# Fitting a nanobody to a mixed polar and nonpolar surface

A surface that mixes charged side chains, nonpolar patches and exposed backbone poses a chemical problem: a binder must cover the nonpolar parts while giving buried polar groups partners to replace water. Here that surface was a helix and its neighboring strands and loops in an RNA-binding S4 domain-containing protein from Synechococcales, and the binder was a nanobody.

Target sequence: MAVRFELRPVAELALPAPRPQRDLHTVEASQRLDAVASAGFGLSRNRMATLIREGAVRINWKVVTSPSRELAVGERVQLEGRGELRVEGVSETKRGCWRIHLIRS

Starting nanobody: QVQLQESGGGLVQPGGSLRLSCAASGRTSDIRRSSWFRQAPGKEREFVATAWYLSNVTFYADSVQGRFTVSRDNAKNTVYLQMNSLKPEDTAVYYCAIRLRVGYGGFQDYWGQGTQVTVSS

All structures and binding effects described here were inferred by computation, not observed in experiments. Residues are numbered sequentially along each chain, without an antibody numbering scheme. At each step, a script altered the parent sequence, meaning the best design so far, and the variant was compared with it.

## Step 1. R33G

Binder R33, in CDR1, lay against target E80 and formed a salt bridge with it. As I read the prediction, R33G was a gain for binding, and it was carried forward.

Glycine made no lasting contact. Binder F47 replaced binder W52 against target E80, and binder F107 reached target T65. Removing the long arginine may have let these aromatic side chains settle better, outweighing an ion pair.

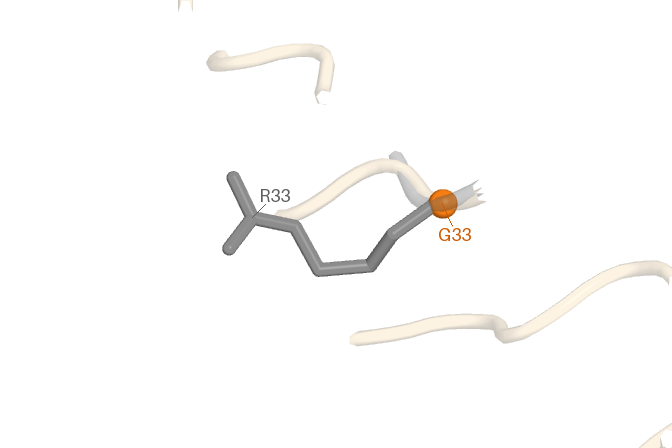
R33G, with no target residue near enough to draw; close-ups show the old side chain in gray, the new in orange and target residues in blue. These views use one predicted model apiece and draw its polar contacts as dashes; the description keeps to bonds found in a majority of the models.

## Step 2. T50W and R99K

Binder T50, in CDR2, only grazed target E80. Binder R99, in CDR3, hydrogen-bonded to the backbone of target G55, close to the like charge of target R58. With T50W and R99K, the binder was predicted to bind much less avidly, and both were discarded.

The tryptophan covered target L79, E80 and G81, but the lysine lost the hydrogen bond while remaining near target R58. The binder shifted, and its Y53 and L54 lost their backbone hydrogen bonds to target E54. New packing apparently could not repay these losses, though neither substitution could be blamed alone.

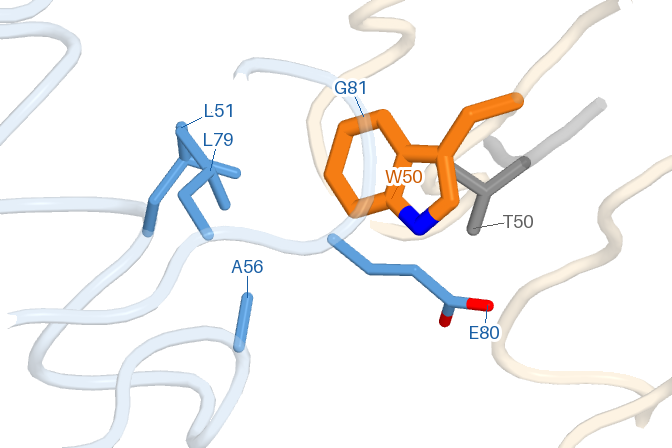
T50W with target L51, A56, L79, E80 and G81.

## Step 3. S55Y

Binder S55, in CDR2, rested on target T50 and L51 and made both backbone and side-chain hydrogen bonds to target E54. The S55Y substitution severely compromised predicted affinity and was dropped.

No reliable binding arrangement emerged. Tyrosine also has a hydroxyl, but its ring probably could not fit against the helix or place that group where serine did.

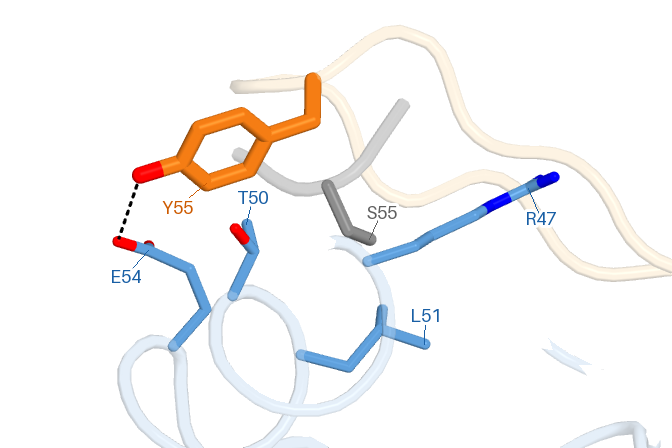
S55Y with target R47, T50, L51 and E54.

## Step 4. G106I

Binder G106, in CDR3, had no persistent target contact. The modeled complex suggested that G106I left binding essentially unchanged, so the parent sequence stayed.

Isoleucine found no partner either, and binder F47 lost contact with target E80. A nonpolar side chain presumably offered little when it had nothing to cover.

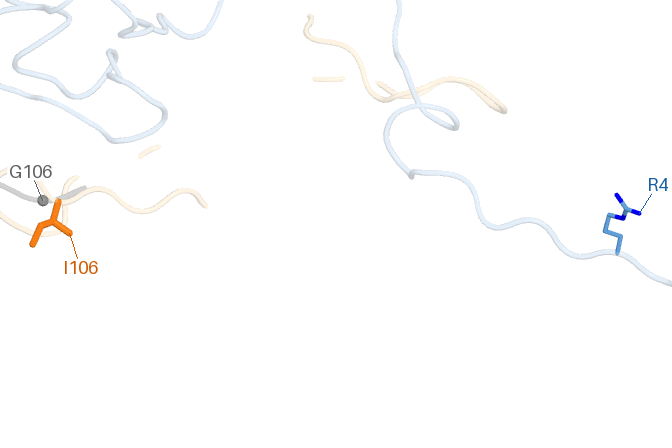
G106I with target R4.

## Step 5. W52N and G106Q

Binder W52, in CDR2, spread across target L51, E54, G55 and A56, whereas binder G106 lacked a partner. W52N and G106Q together yielded a far looser binder in the prediction and were rejected.

The model could not place the variant with confidence. Losing the broad indole ring was the likelier cause, since asparagine is small and polar, but the pair did not isolate it.

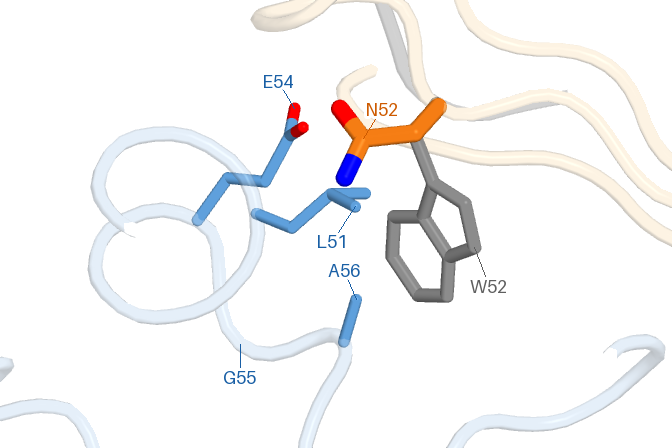
W52N superimposed on the parent pose, with target L51, E54, G55 and A56.

## Step 6. V57S and G106V

Binder V57, in CDR2, leaned on target R47 and L51, while binder G106 remained clear of the target. The predicted affinity conferred by V57S and G106V exceeded that of the parent sequence, and both were retained.

The serine hydrogen-bonded to target R47, binder F59 gained contact with target L51, and V106 made no steady contact. A hydroxyl plausibly suited the neighboring arginine better than valine had, although this step could not divide the credit.

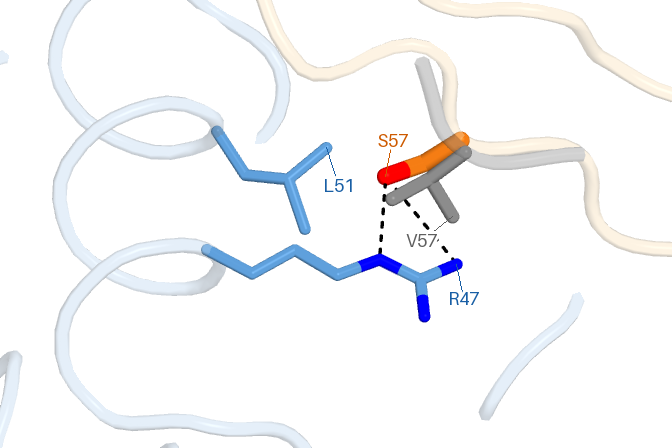
V57S with target R47 and L51.

## Step 7. Y53W and R99Q

Binder Y53, in CDR2, engaged target E54 through a backbone hydrogen bond, and binder R99 bonded to the backbone of target G55. In my reading, Y53W with R99Q was a large predicted loss for binding, and neither was kept.

The complex had no dependable geometry. Glutamine may have been too short to replace arginine, or tryptophan may have disturbed CDR2.

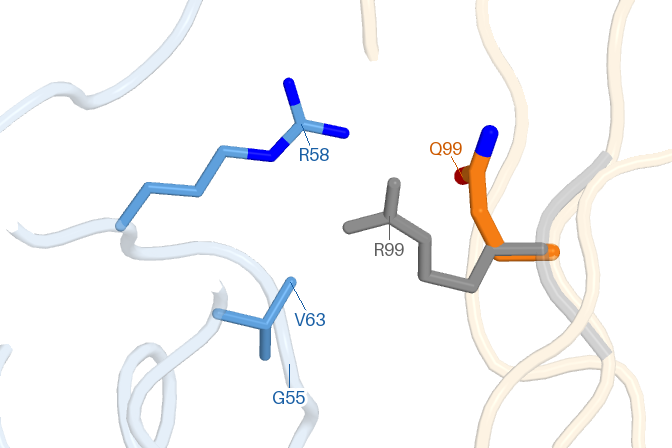
R99Q superimposed on the parent pose, with target G55, R58 and V63.

## Step 8. S55G

Binder S55 still touched target T50 and L51 and hydrogen-bonded to target E54. With S55G, the binder was expected to bind far less avidly, so serine stayed.

No convincing complex formed in the model. Glycine could hardly crowd the helix, so smallness alone was insufficient. The hydroxyl probably mattered, and added loop flexibility may also have hurt.

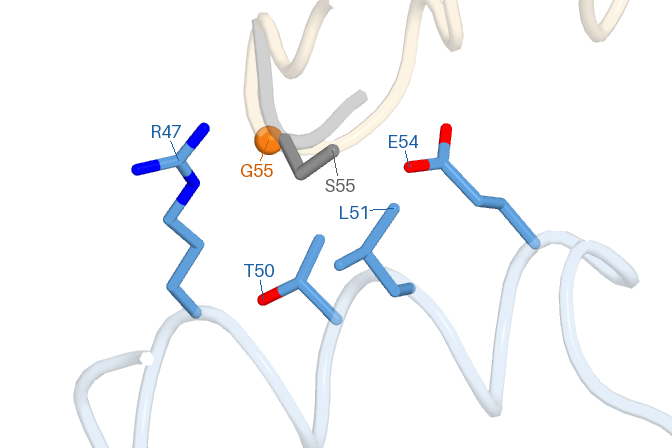
S55G superimposed on the parent pose, with target R47, T50, L51 and E54.

## Step 9. W52F

Binder W52 covered target L51, E54, G55 and A56. The W52F substitution compromised predicted affinity and was set aside.

Phenylalanine touched target L51, E54, A56 and E80, but no longer G55. Binder R99 gained a salt bridge to target E80, while binder F47 lost contact with that residue. The smaller ring seemed to preserve the docking but cover this patch less well, and the new ion pair did not compensate.

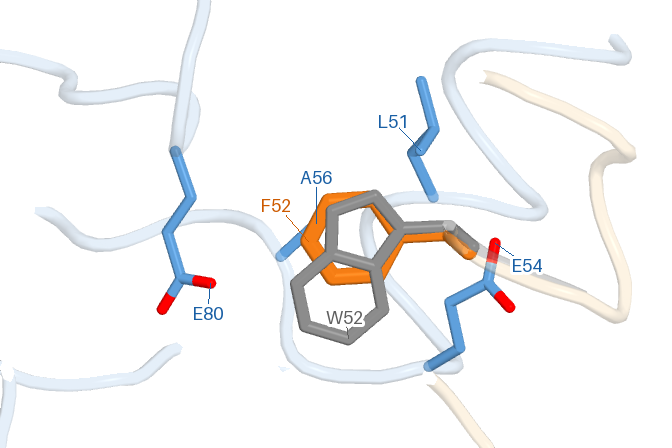
W52F, with the parent superimposed on the new pose, beside target L51, E54, A56 and E80.

## Step 10. Y53V

Binder Y53 met the target only through its backbone hydrogen bond to target E54. The modeled complex suggested that Y53V tightened binding, and the variant became the parent sequence.

Valine kept the same bond, so the contacts did not explain the gain. An effect on loop shape was one possibility.

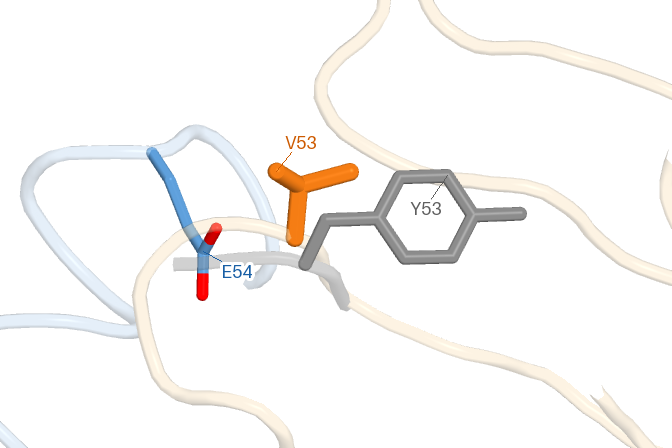
Y53V with target E54.

## Step 11. L54S and S55H

In CDR2, binder L54 packed against target E54 and made a backbone hydrogen bond to it, next to binder S55 with its own bonds to that glutamate. Applied together, L54S and S55H yielded a much looser predicted binder and were discarded.

The binder's position became uncertain. Histidine probably could not reproduce serine's compact bonding geometry, and the loss of leucine's packing may have added to the cost.

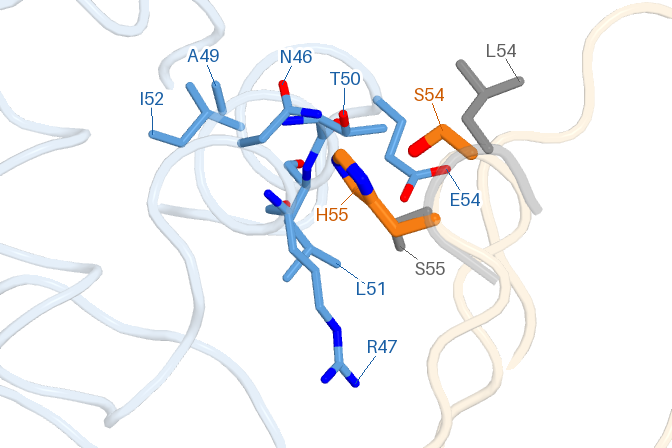
L54S and S55H superimposed on the parent pose, with target N46, R47, A49, T50, L51, I52 and E54.

## Step 12. Y104P

Binder Y104, in CDR3, had no stable contact with the target. The computed affinity conferred by Y104P roughly equaled that of the parent sequence, which was retained.

Proline also stayed out of contact. This part of the loop apparently tolerated both losing a ring and gaining a backbone constraint.

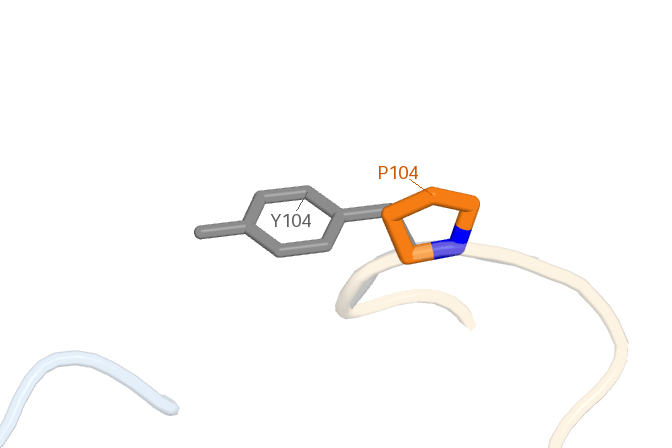
Y104P, with no target residue near enough to draw.

## Step 13. R99L

Binder R99 hydrogen-bonded to the backbone of target G55 despite the nearby positive charge of target R58. To my eye, the prediction made R99L a major loss for binding, and arginine stayed.

The model found no trustworthy placement. Leucine removed the charge repulsion but had no side-chain hydrogen-bond donor. This single substitution suggested that arginine's bond was worth more than the repulsion cost, consistent with steps 2 and 7.

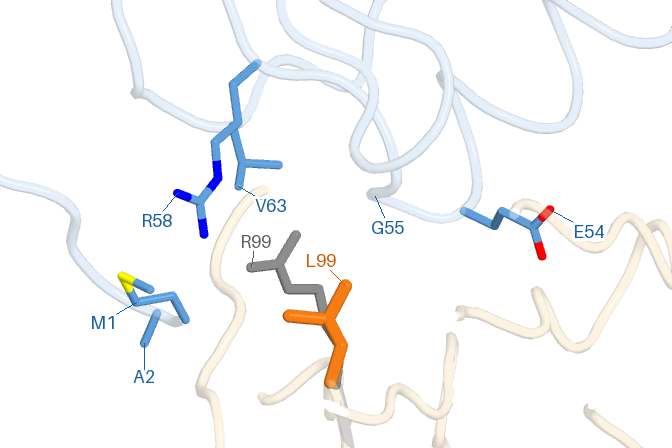
R99L superimposed on the parent pose, with target M1, A2, E54, G55, R58 and V63.

## Step 14. S55R and R99L

Binder S55 bonded to target E54, and binder R99 to the adjacent backbone of target G55. With S55R and R99L, the binder was predicted to bind much less avidly, and the pair was dropped.

Again the docking was unresolved. R99L alone had been enough to cause this, so the step showed only that an arginine introduced near target E54 did not rescue it.

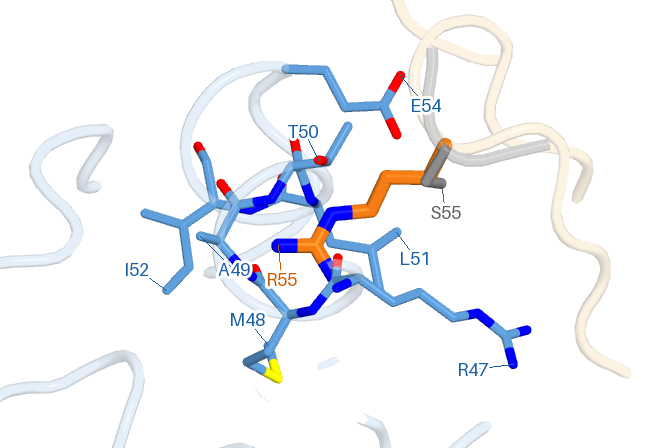
S55R superimposed on the parent pose, with target R47, M48, A49, T50, L51, I52 and E54.

## Step 15. V106G

Binder V106, introduced in step 6, had no regular partner on the target. The V106G reversion left predicted affinity about the same, and valine remained in the parent sequence.

Glycine made no contact either. This indifference pointed to V57S as the likely source of the gain in step 6.

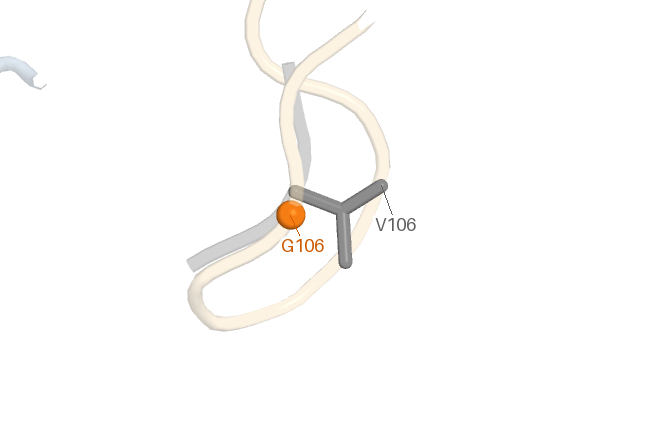
V106G, with no target residue near enough to draw.

## Step 16. S55T

Binder S55 lay against target T50 and L51, with its hydroxyl bonded to target E54. The modeling suggested that S55T greatly loosened binding, and it was rejected.

Even this conservative substitution left no credible bound arrangement. Threonine kept the hydroxyl, but its extra methyl probably crowded the helix or strained the loop. The position seemed to need both serine's hydroxyl and its small, unbranched shape.

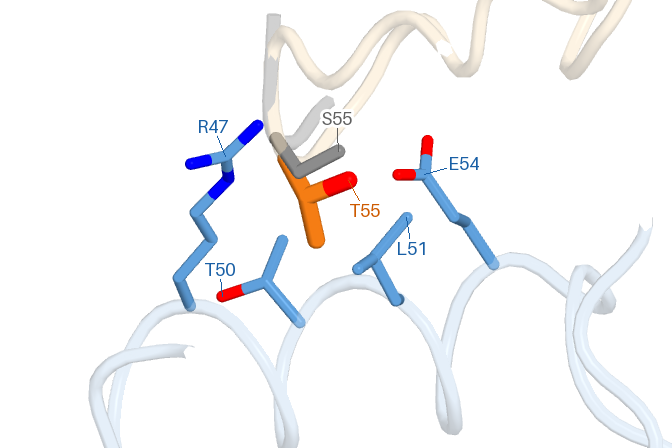
S55T superimposed on the parent pose, with target R47, T50, L51 and E54.

## Step 17. F107Y and D109A

In CDR3, binder F107 covered target E54, G55, V63 and T65, while binder D109 brushed target M1, A2 and R58. F107Y with D109A yielded a far looser binder in the model, and neither was adopted.

The binder shifted. Tyrosine gained a hydrogen bond to the backbone of target R53 but lost target V63, and alanine had no steady contact. The hydroxyl may have displaced the ring, or removing a negative charge near target R58 may have hurt.

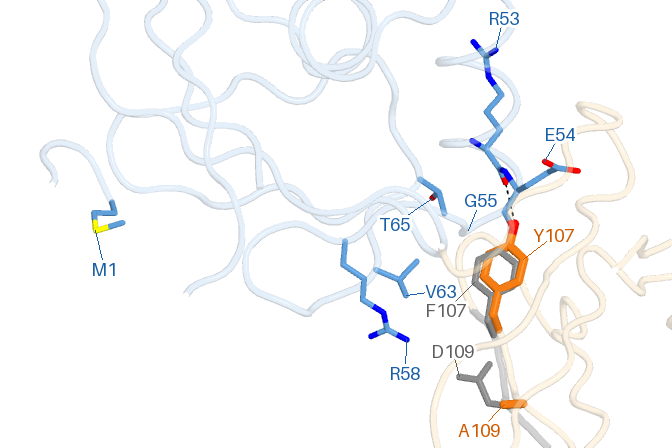
F107Y and D109A with target M1, R53, E54, G55, R58, V63 and T65.

## Step 18. V53K and R101E

Binder V53 made a backbone hydrogen bond to target E54, and binder R101, in CDR3, had no sustained contact. The expected affinity conferred by V53K and R101E exceeded that of the parent sequence, and both were carried forward.

Lysine preserved the backbone bond, and glutamate made no contact. Longer-range electrostatics might have contributed, but the contacts neither explained the gain nor assigned it to one substitution.

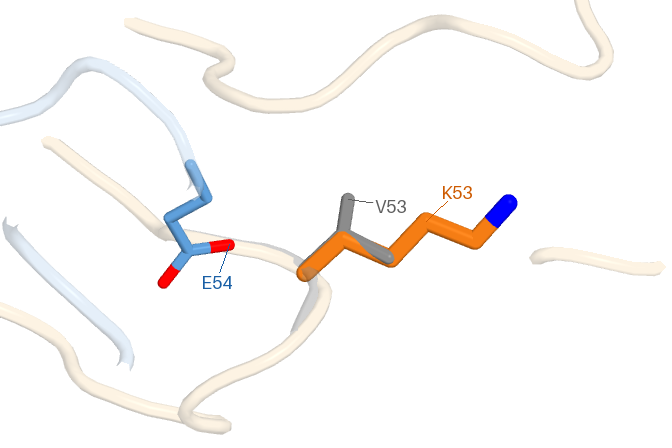
V53K with target E54.

## Step 19. S55R and Y104W

Binder S55 retained its contacts with target T50, L51 and E54, while binder Y104 stayed off the target. As I interpret it, S55R with Y104W was a severe loss for predicted binding, so the parent sequence stood.

No well-defined complex resulted. Since position 104 had tolerated proline, S55R was the likelier cause: arginine could attract glutamate, but probably could not fit in serine's place.

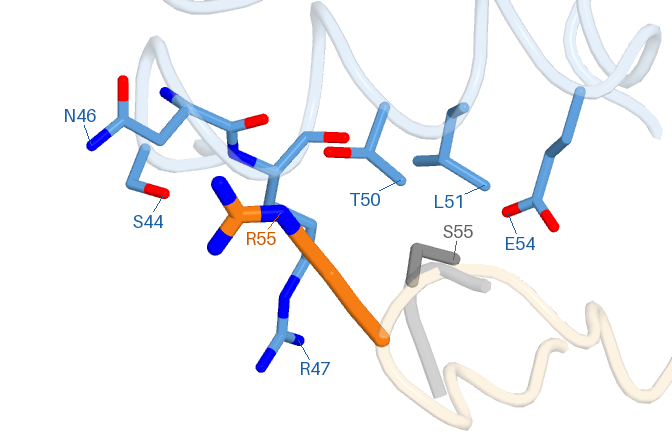
S55R superimposed on the parent pose, with target S44, N46, R47, T50, L51 and E54.

## What the target favored

The best design came from step 18 and carried R33G, Y53K, V57S, R101E and G106V. Its interface was modeled with confidence, and its predicted binding far surpassed that of the starting nanobody.

Final sequence: QVQLQESGGGLVQPGGSLRLSCAASGRTSDIRGSSWFRQAPGKEREFVATAWKLSNSTFYADSVQGRFTVSRDNAKNTVYLQMNSLKPEDTAVYYCAIRLEVGYGVFQDYWGQGTQVTVSS

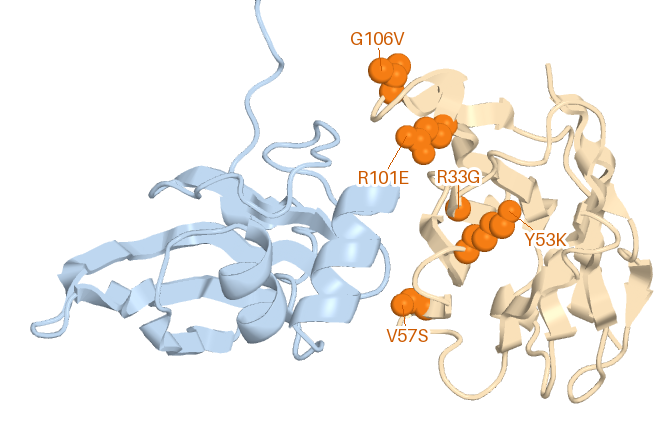
The final complex, with the target in pale blue, the binder in pale orange and side chains that differ from the start as orange spheres.

The predictions favored a binder organized around target E54 and G55. Binder positions 53 to 55 made backbone hydrogen bonds to target E54, and serine at 55 added a side-chain bond that no tested replacement could stand in for. Binder position 99 favored arginine, which reached the backbone of target G55. Around these bonds, tryptophan at binder position 52 covered target L51 through A56 at the helix end, and binder L54 and F107 supplied further packing. Framework residue F47 and CDR2 residue F59 of the binder, both untested, covered the target's L79 to R82 stretch.

At the margins, the predictions favored glycine over arginine at binder position 33 and probably serine at 57, although the latter's bond to target R47 was not among the final contacts. Binder positions 53, 104 and 106 tolerated varied side chains. The models argued against replacing binder S55 or R99, shrinking binder W52, or accepting new contacts that displaced the hydrogen bonds to target E54 and G55.